Scientist: A histidine stands out in this site on a BLUF domain-containing protein from Novosphingobium, because it both touches a minibinder's lone tryptophan and hydrogen bonds to the binder's backbone.

The target sequence is MRLWKLSYTSVAVGSHDEALRQAHEICARSEDRNARIGVSSVLTLHRGRFAQVLEGPEDAVRAALRRIIGDPRHHSLTVLADAPLVSRRYGAWAMAYRDPRAFLSEQLDDILQQTADVVRAMKATWH

The starting binder is MSHLEQIERLIAWVFIDDPEQYNKFMSYLKSELAKGNAVEPTKLDEDNDIQYFRADSGKEFSLQL

Here is the predicted structure of the unmutated complex.
Amino acid sequence: MRLWKLSYTSVAVGSHDEALRQAHEICARSEDRNARIGVSSVLTLHRGRFAQVLEGPEDAVRAALRRIIGDPRHHSLTVLADAPLVSRRYGAWAMAYRDPRAFLSEQLDDILQQTADVVRAMKATWH
Amino acid sequence: MSHLEQIERLIAWVFIDDPEQYNKFMSYLKSELAKGNAVEPTKLDEDNDIQYFRADSGKEFSLQL
């Protein structure tokens, strides 16, 4: 099984309060489907923009993204990450709402650690 | 997608209405990377919503979330 991470941001339709209510509804409605297809996910809302991370089999996460692109509750989707994944961060949740500050901290930690590993490996002395 | 591109997009999302903070963070990160230095998050001040960072150079940075 090939684990994959897709993440995106998009512009929510309507007010922040409406978008927040929609985010919680989406999480509740998506949980069973995500569990069946082996997808773990968190959704957040920050300054009128959704962001979401999808983890799971590559085909499943890409199929989920195709459905998400067609959802009329948002527009102007931009991909934040599209890459192989070694281990899940959100494996405990098929779909959950995540505080946007926690989401940012978690995503920064992942990508900066990966970057640090590469930088330090490049500086290693030749053997 | 490169790690730098991923970071740029993530920080742009967070600071959509604060281009000064976006630019300051990206300048700090790019400057350290150009010197061959990694940057890591160190502490999250949950009471004040501040994420702290430290580069291999010892230079620190903070983001108001």

How do the two fit together?

Colleague: Every structure and outcome here reflects how a prediction model sees the interface, and none is a laboratory measurement. The binder's first helix sets W13 against that histidine, target H46, and lays I7, L10 and I11 along a target helix bearing L104, L108, I111 and L112. The binder's strands and loops cover more of that helix, and its acidic residues pair with target R47, R101 and R120.

Scientist: Let's call the best design so far the reference, and build and judge each mutant from it. What does P41I do, in the binder's first strand?

Colleague: It is predicted to strengthen binding. The proline rests on target D109 and L112, while isoleucine keeps D109 and reaches L108 instead. Binder E40 loses its contact with target A116. A branched hydrophobic residue probably suits both the strand and this leucine-rich surface better than proline does. This mutant becomes the reference.

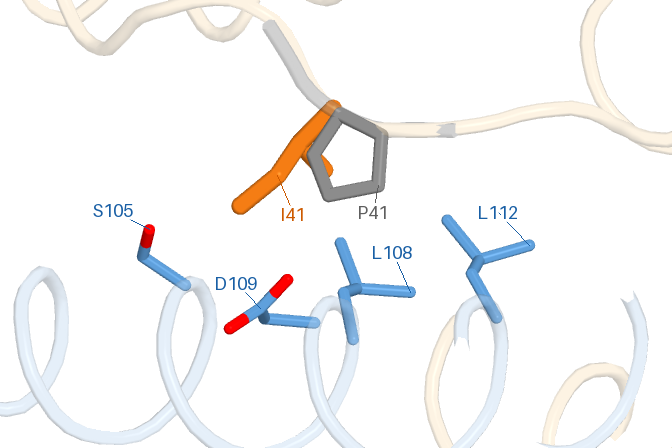
P41I beside target L108, D109 and L112, with the old side chain gray, the new one orange and target residues blue. These views use one predicted model apiece and draw its polar contacts as dashes; the text goes by what most predictions agree on, which may be fewer bonds.

Scientist: And L65I, at the binder's C-terminus?

Colleague: Predicted affinity is essentially unchanged. Either isomer lies against target R101 and L104, so the branching seems unimportant here. A few contacts appear elsewhere without evident benefit, and the reference keeps leucine.

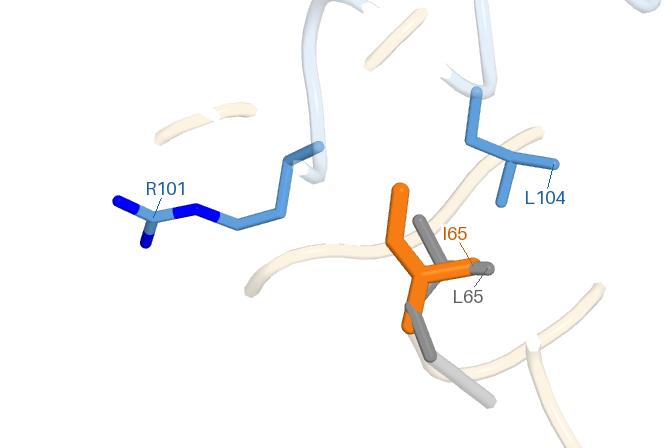
L65I with target R101 and L104.

Scientist: What about A38R, in the loop before the first strand?

Colleague: That substitution is predicted to impair binding. Alanine fits against target A116 and V119. Arginine loses V119 and brings its positive charge close to target R120, whose salt bridges to binder E40 and D56 both disappear. So does a hydrogen bond from binder N37 to target K123. Repulsion and bulk probably unsettle this basic patch, and alanine stays.

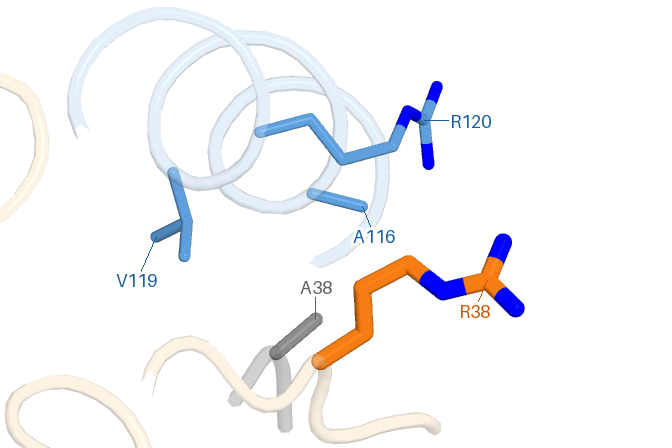
A38R near target A116, V119 and R120.

Scientist: Suppose the first helix takes I7V and W13I together.

Colleague: The mutant is expected to be a weaker binder. Position 7 touches target I111 either way. Tryptophan, however, spans target T9, T44, H46, R49, A51 and F103, whereas isoleucine reaches only T9 and L80. The backbone hydrogen bond from binder V14 to target H46 also goes. Losing the broad ring is the likelier cause, though the pair doesn't separate the two effects. Neither substitution is kept.

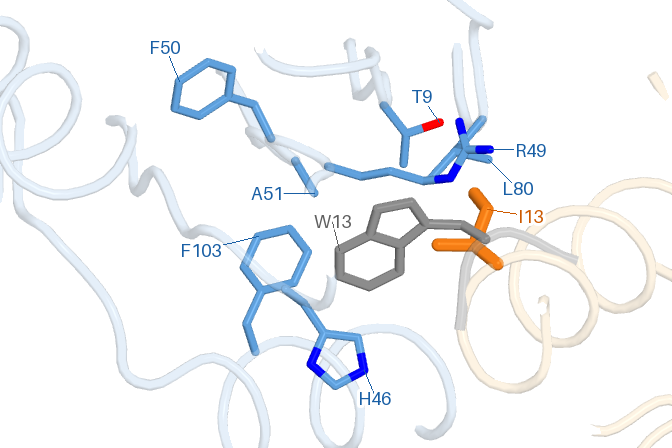
W13I among target T9, H46, R49, A51, L80 and F103.

Scientist: How does I11M in the first helix fare, combined with Q51L in the second strand?

Colleague: Predicted affinity increases. Methionine meets target L108 as isoleucine does, while leucine gives up glutamine's hydrogen bond to target S105 and only grazes S105 and L108. Nearby, binder I7 gains target L108 and binder I41 gains target L112, although binder A38 and L65 each lose some contact. Better hydrophobic packing along the target helix may be responsible, but neither substitution can take the credit alone. Both enter the reference.

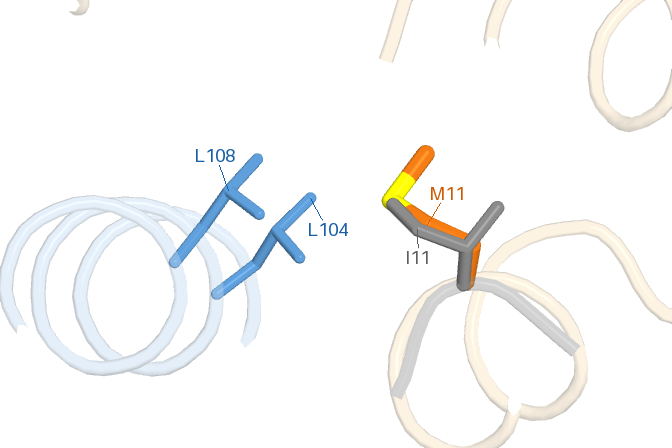
I11M alongside target L104 and L108.

Scientist: Back in the first strand, what happens with I41K?

Colleague: It is predicted to weaken binding. Isoleucine touches target L108, D109 and L112. Lysine keeps L108 and adds a salt bridge to D109 and a hydrogen bond to S105, but leaves L112, and binder I7 comes away from target L108. The polar bonds may not repay the cost of drawing a charge out of water next to these leucines. Isoleucine remains.

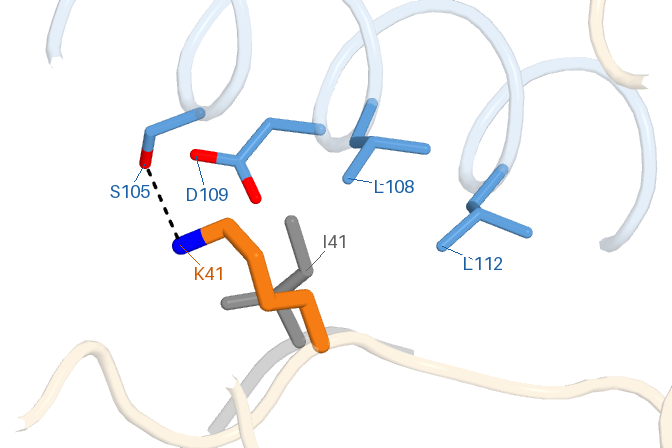
I41K with target S105, L108, D109 and L112.

Scientist: And V14Y, near the end of the first helix?

Colleague: This is predicted to improve binding greatly. Valine's side chain touches only target L104. Tyrosine keeps that contact and the backbone hydrogen bond to target H46, and also lies against H46, P100 and R101. Binder W13 gains target P100 and binder F15 gains target L104, though binder I41 loses target L112. The ring plausibly fills space that valine leaves open, and the reference adopts it.

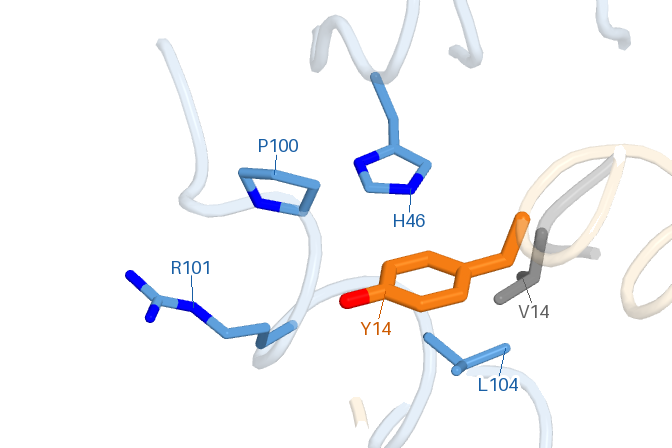
V14Y amid target H46, P100, R101 and L104.

Scientist: What does F53V do in the second strand?

Colleague: Predicted affinity holds about level. Phenylalanine lies on target L108 and L112, and valine has no lasting contact with the target. However, binder M11 picks up L108 and binder V39 picks up L112, which may compensate. The reference retains phenylalanine.

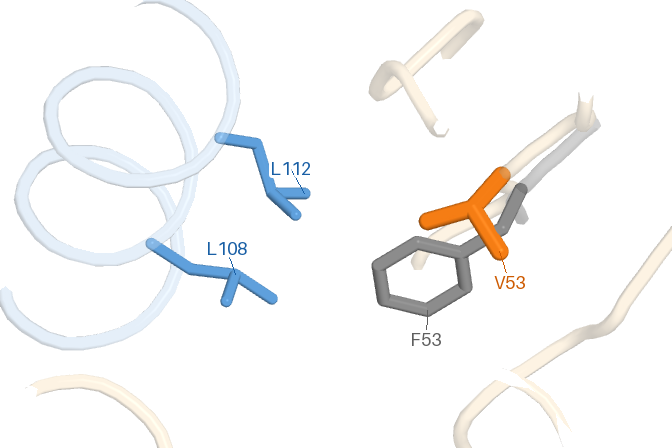
F53V opposite target L108 and L112.

Scientist: How about L65F at the terminus?

Colleague: It is expected to bind about as well as the reference. Leucine now touches just target R101, and phenylalanine adds L104. A chain end may be too mobile to profit from the extra contact. Leucine stays.

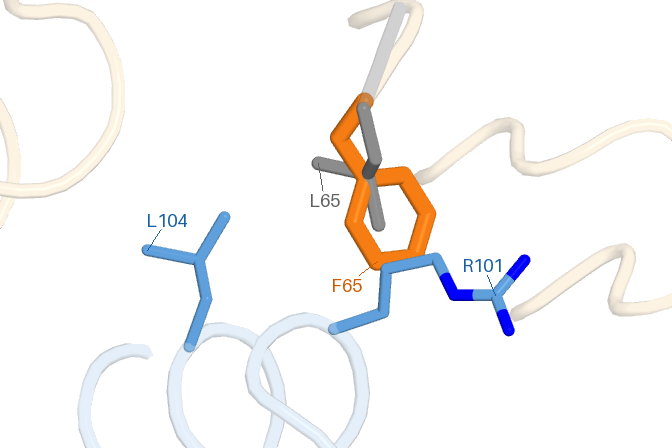
L65F next to target R101 and L104.

Scientist: And R9M, in the first helix?

Colleague: No real change in binding is predicted. Arginine touches target T78 and hydrogen bonds to the backbone of V79. Methionine keeps T78 and exchanges that bond for contact with L80, while binder M1 slips off V79. The trade may be roughly even, and the substitution isn't carried forward.

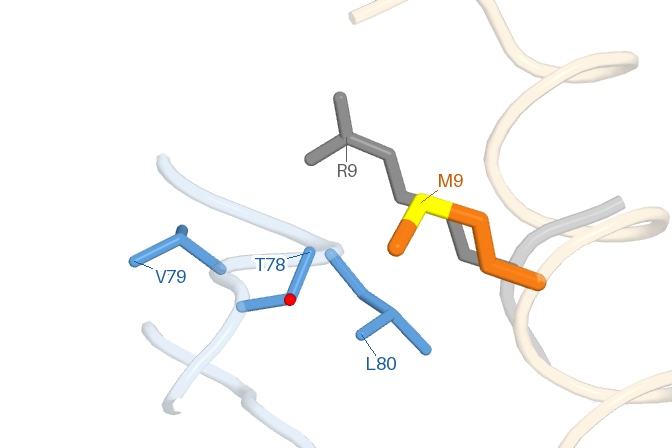
R9M by target T78, V79 and L80.

Scientist: What comes of E40F, in the first strand?

Colleague: Predicted binding is much the same. Glutamate makes a hydrogen bond to target Q113 and a salt bridge to R120. Phenylalanine instead rests across Q113, A116 and R120, so surface contact perhaps replaces what the polar bonds provide. The reference keeps glutamate.

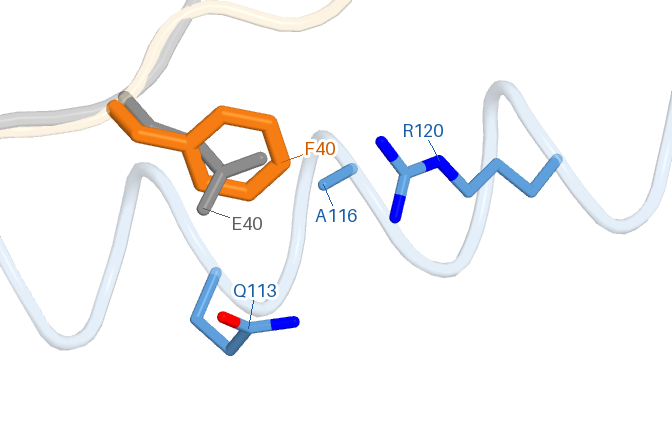
E40F facing target Q113, A116 and R120.

Scientist: At the binder's N-terminus, what about M1V?

Colleague: It is predicted to be neutral for binding. Methionine covers target V79 and L80, whereas valine only brushes L80. Binder Q6 gains target L80 and A81, possibly making up the difference. Methionine is retained.

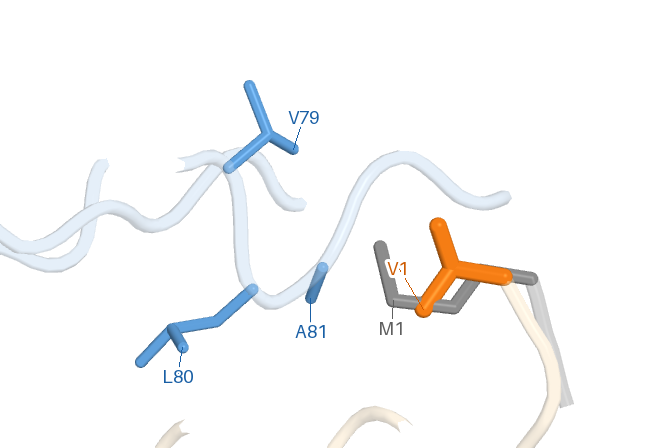
M1V near target V79, L80 and A81.

Scientist: And L65Y, at the other end?

Colleague: The mutant is expected to be neither a stronger nor a weaker binder. Tyrosine keeps leucine's contact with target R101 and adds L104. Elsewhere, binder M11 gains target L108 and binder H3 loses its hydrogen bond to target Q114. Position 65 seems indifferent among these aliphatic and aromatic side chains, so it remains leucine.

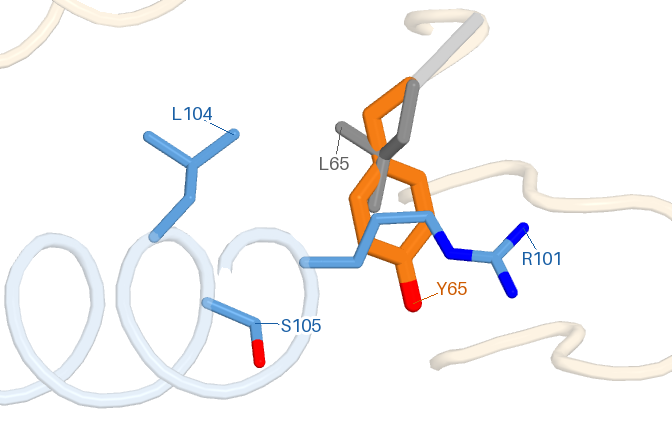
L65Y with target R101, L104 and S105.

Scientist: What does I16V do, in the loop after the first helix?

Colleague: Predicted affinity hardly moves. Both residues lean on target R47 and R49, which suggests that isoleucine's extra carbon adds little. The reference is unchanged.

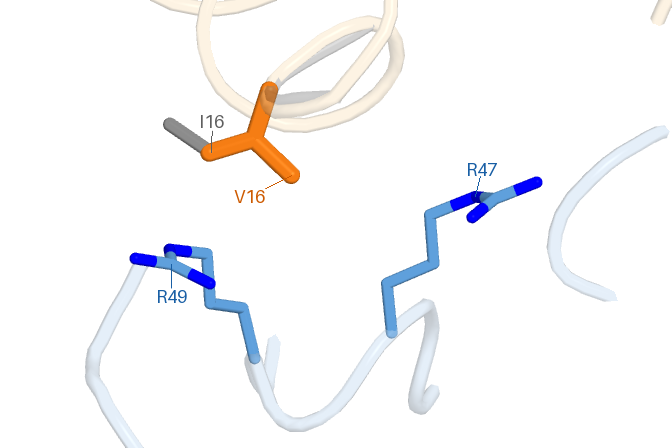
I16V beside target R47 and R49.

Scientist: Take F15L in the first helix together with E40Q in the first strand.

Colleague: The pair leaves predicted binding about where it is. Leucine lacks phenylalanine's contact with target L104, and binder W13 loses target P100, while binder M11 gains target L108. Glutamine preserves the hydrogen bond to target Q113 but not the salt bridge to R120. The lost contacts appear dispensable in this combination, and neither substitution is adopted.

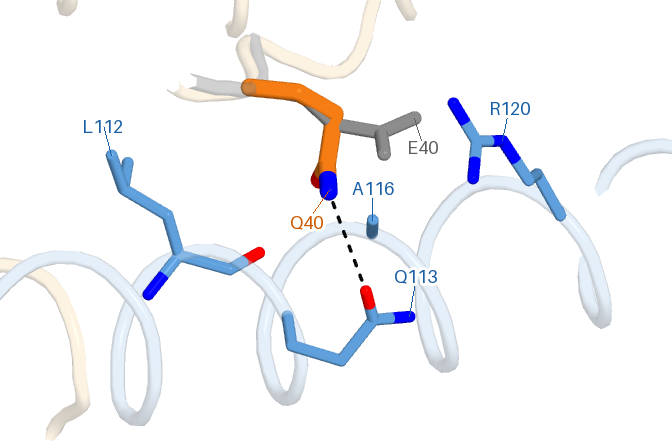
E40Q among target L112, Q113, A116 and R120.

Scientist: And E40T on its own?

Colleague: Similar affinity is predicted. Threonine gives up glutamate's bonds to target Q113 and R120 and only skims A116 and R120. With so little replacing those bonds, the simpler reading of all the variants here, phenylalanine included, is that position 40 contributes little. Glutamate stays.

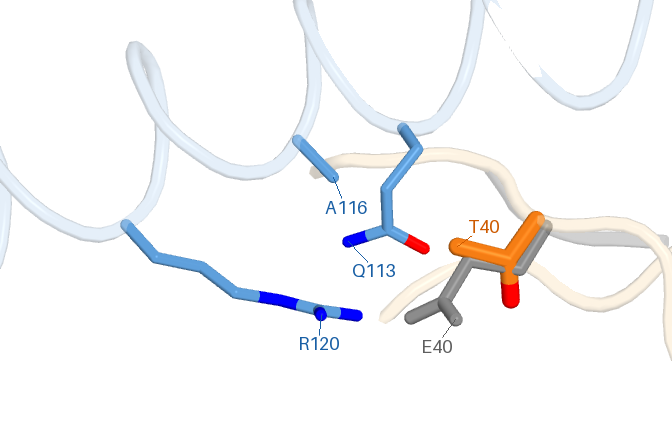
E40T with target Q113, A116 and R120.

Scientist: What about H3P, at the start of the first helix, with K43E in the first strand?

Colleague: That mutant is expected to be a comparable binder. Histidine touches target I111 and Q114 and hydrogen bonds to the latter, while proline sits against Q114 and T115 without the bond. Helices often tolerate proline in their first turn, which may apply here. Neither residue at binder position 43 makes a persistent contact with the target. The reference takes neither substitution.

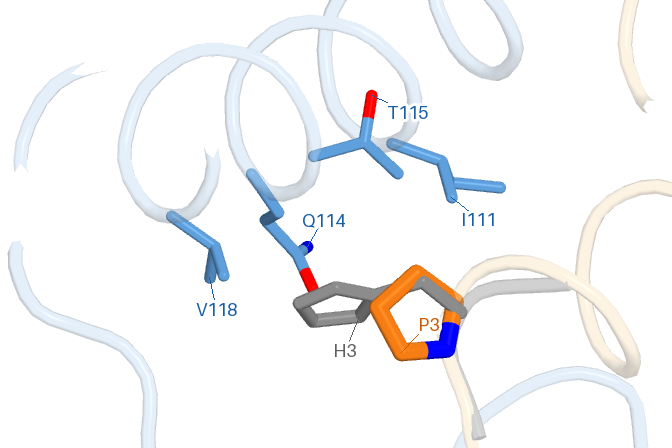
H3P near target I111, Q114, T115 and V118.

Scientist: Which design comes out best overall?

Colleague: The one carrying I11M, V14Y, P41I and Q51L. It is expected to be a far stronger binder than the starting design, and its interface is predicted with confidence.

Its sequence is MSHLEQIERLMAWYFIDDPEQYNKFMSYLKSELAKGNAVEITKLDEDNDILYFRADSGKEFSLQL

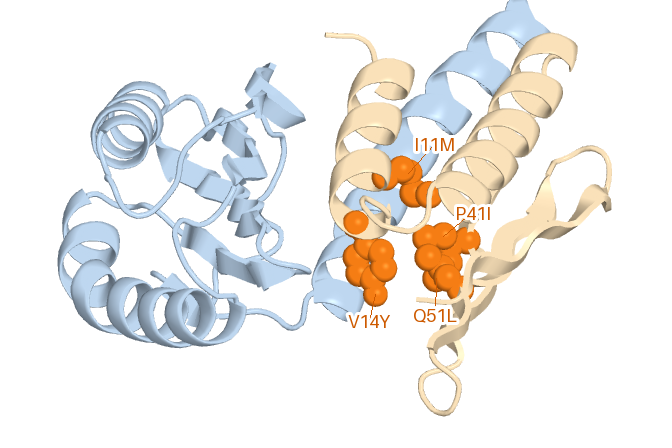
The whole final complex, with the target pale blue, the binder pale orange and the side chains that differ from the start as orange spheres.

Scientist: So what does this target want from a binder?

Colleague: The predictions favor large aromatics side by side at binder positions 13 and 14. Tyrosine at 14 covers target H46, P100, R101 and L104 and gives the clearest gain. Tryptophan at 13 spreads over the target's strands and F103, though its removal is only seen alongside I7V. The predictions also favor hydrophobic cover for the target helix around L108, where binder I7 and L10 sit, with isoleucine at 41 and with M11 and L51 taken as a pair.

Around the rim, binder D17, D49 and D56 pair with target R47, R101 and R120, though no mutant probes them directly. Binder positions 1, 3, 9, 15, 16, 40, 43, 53 and 65 tolerate the substitutions tried without gaining from them. The predictions argue against shrinking 7 and 13 together, and against proline or lysine at 41, even though lysine forms a salt bridge. At 38, next to target R120, they favor a small alanine over a bulky positive charge.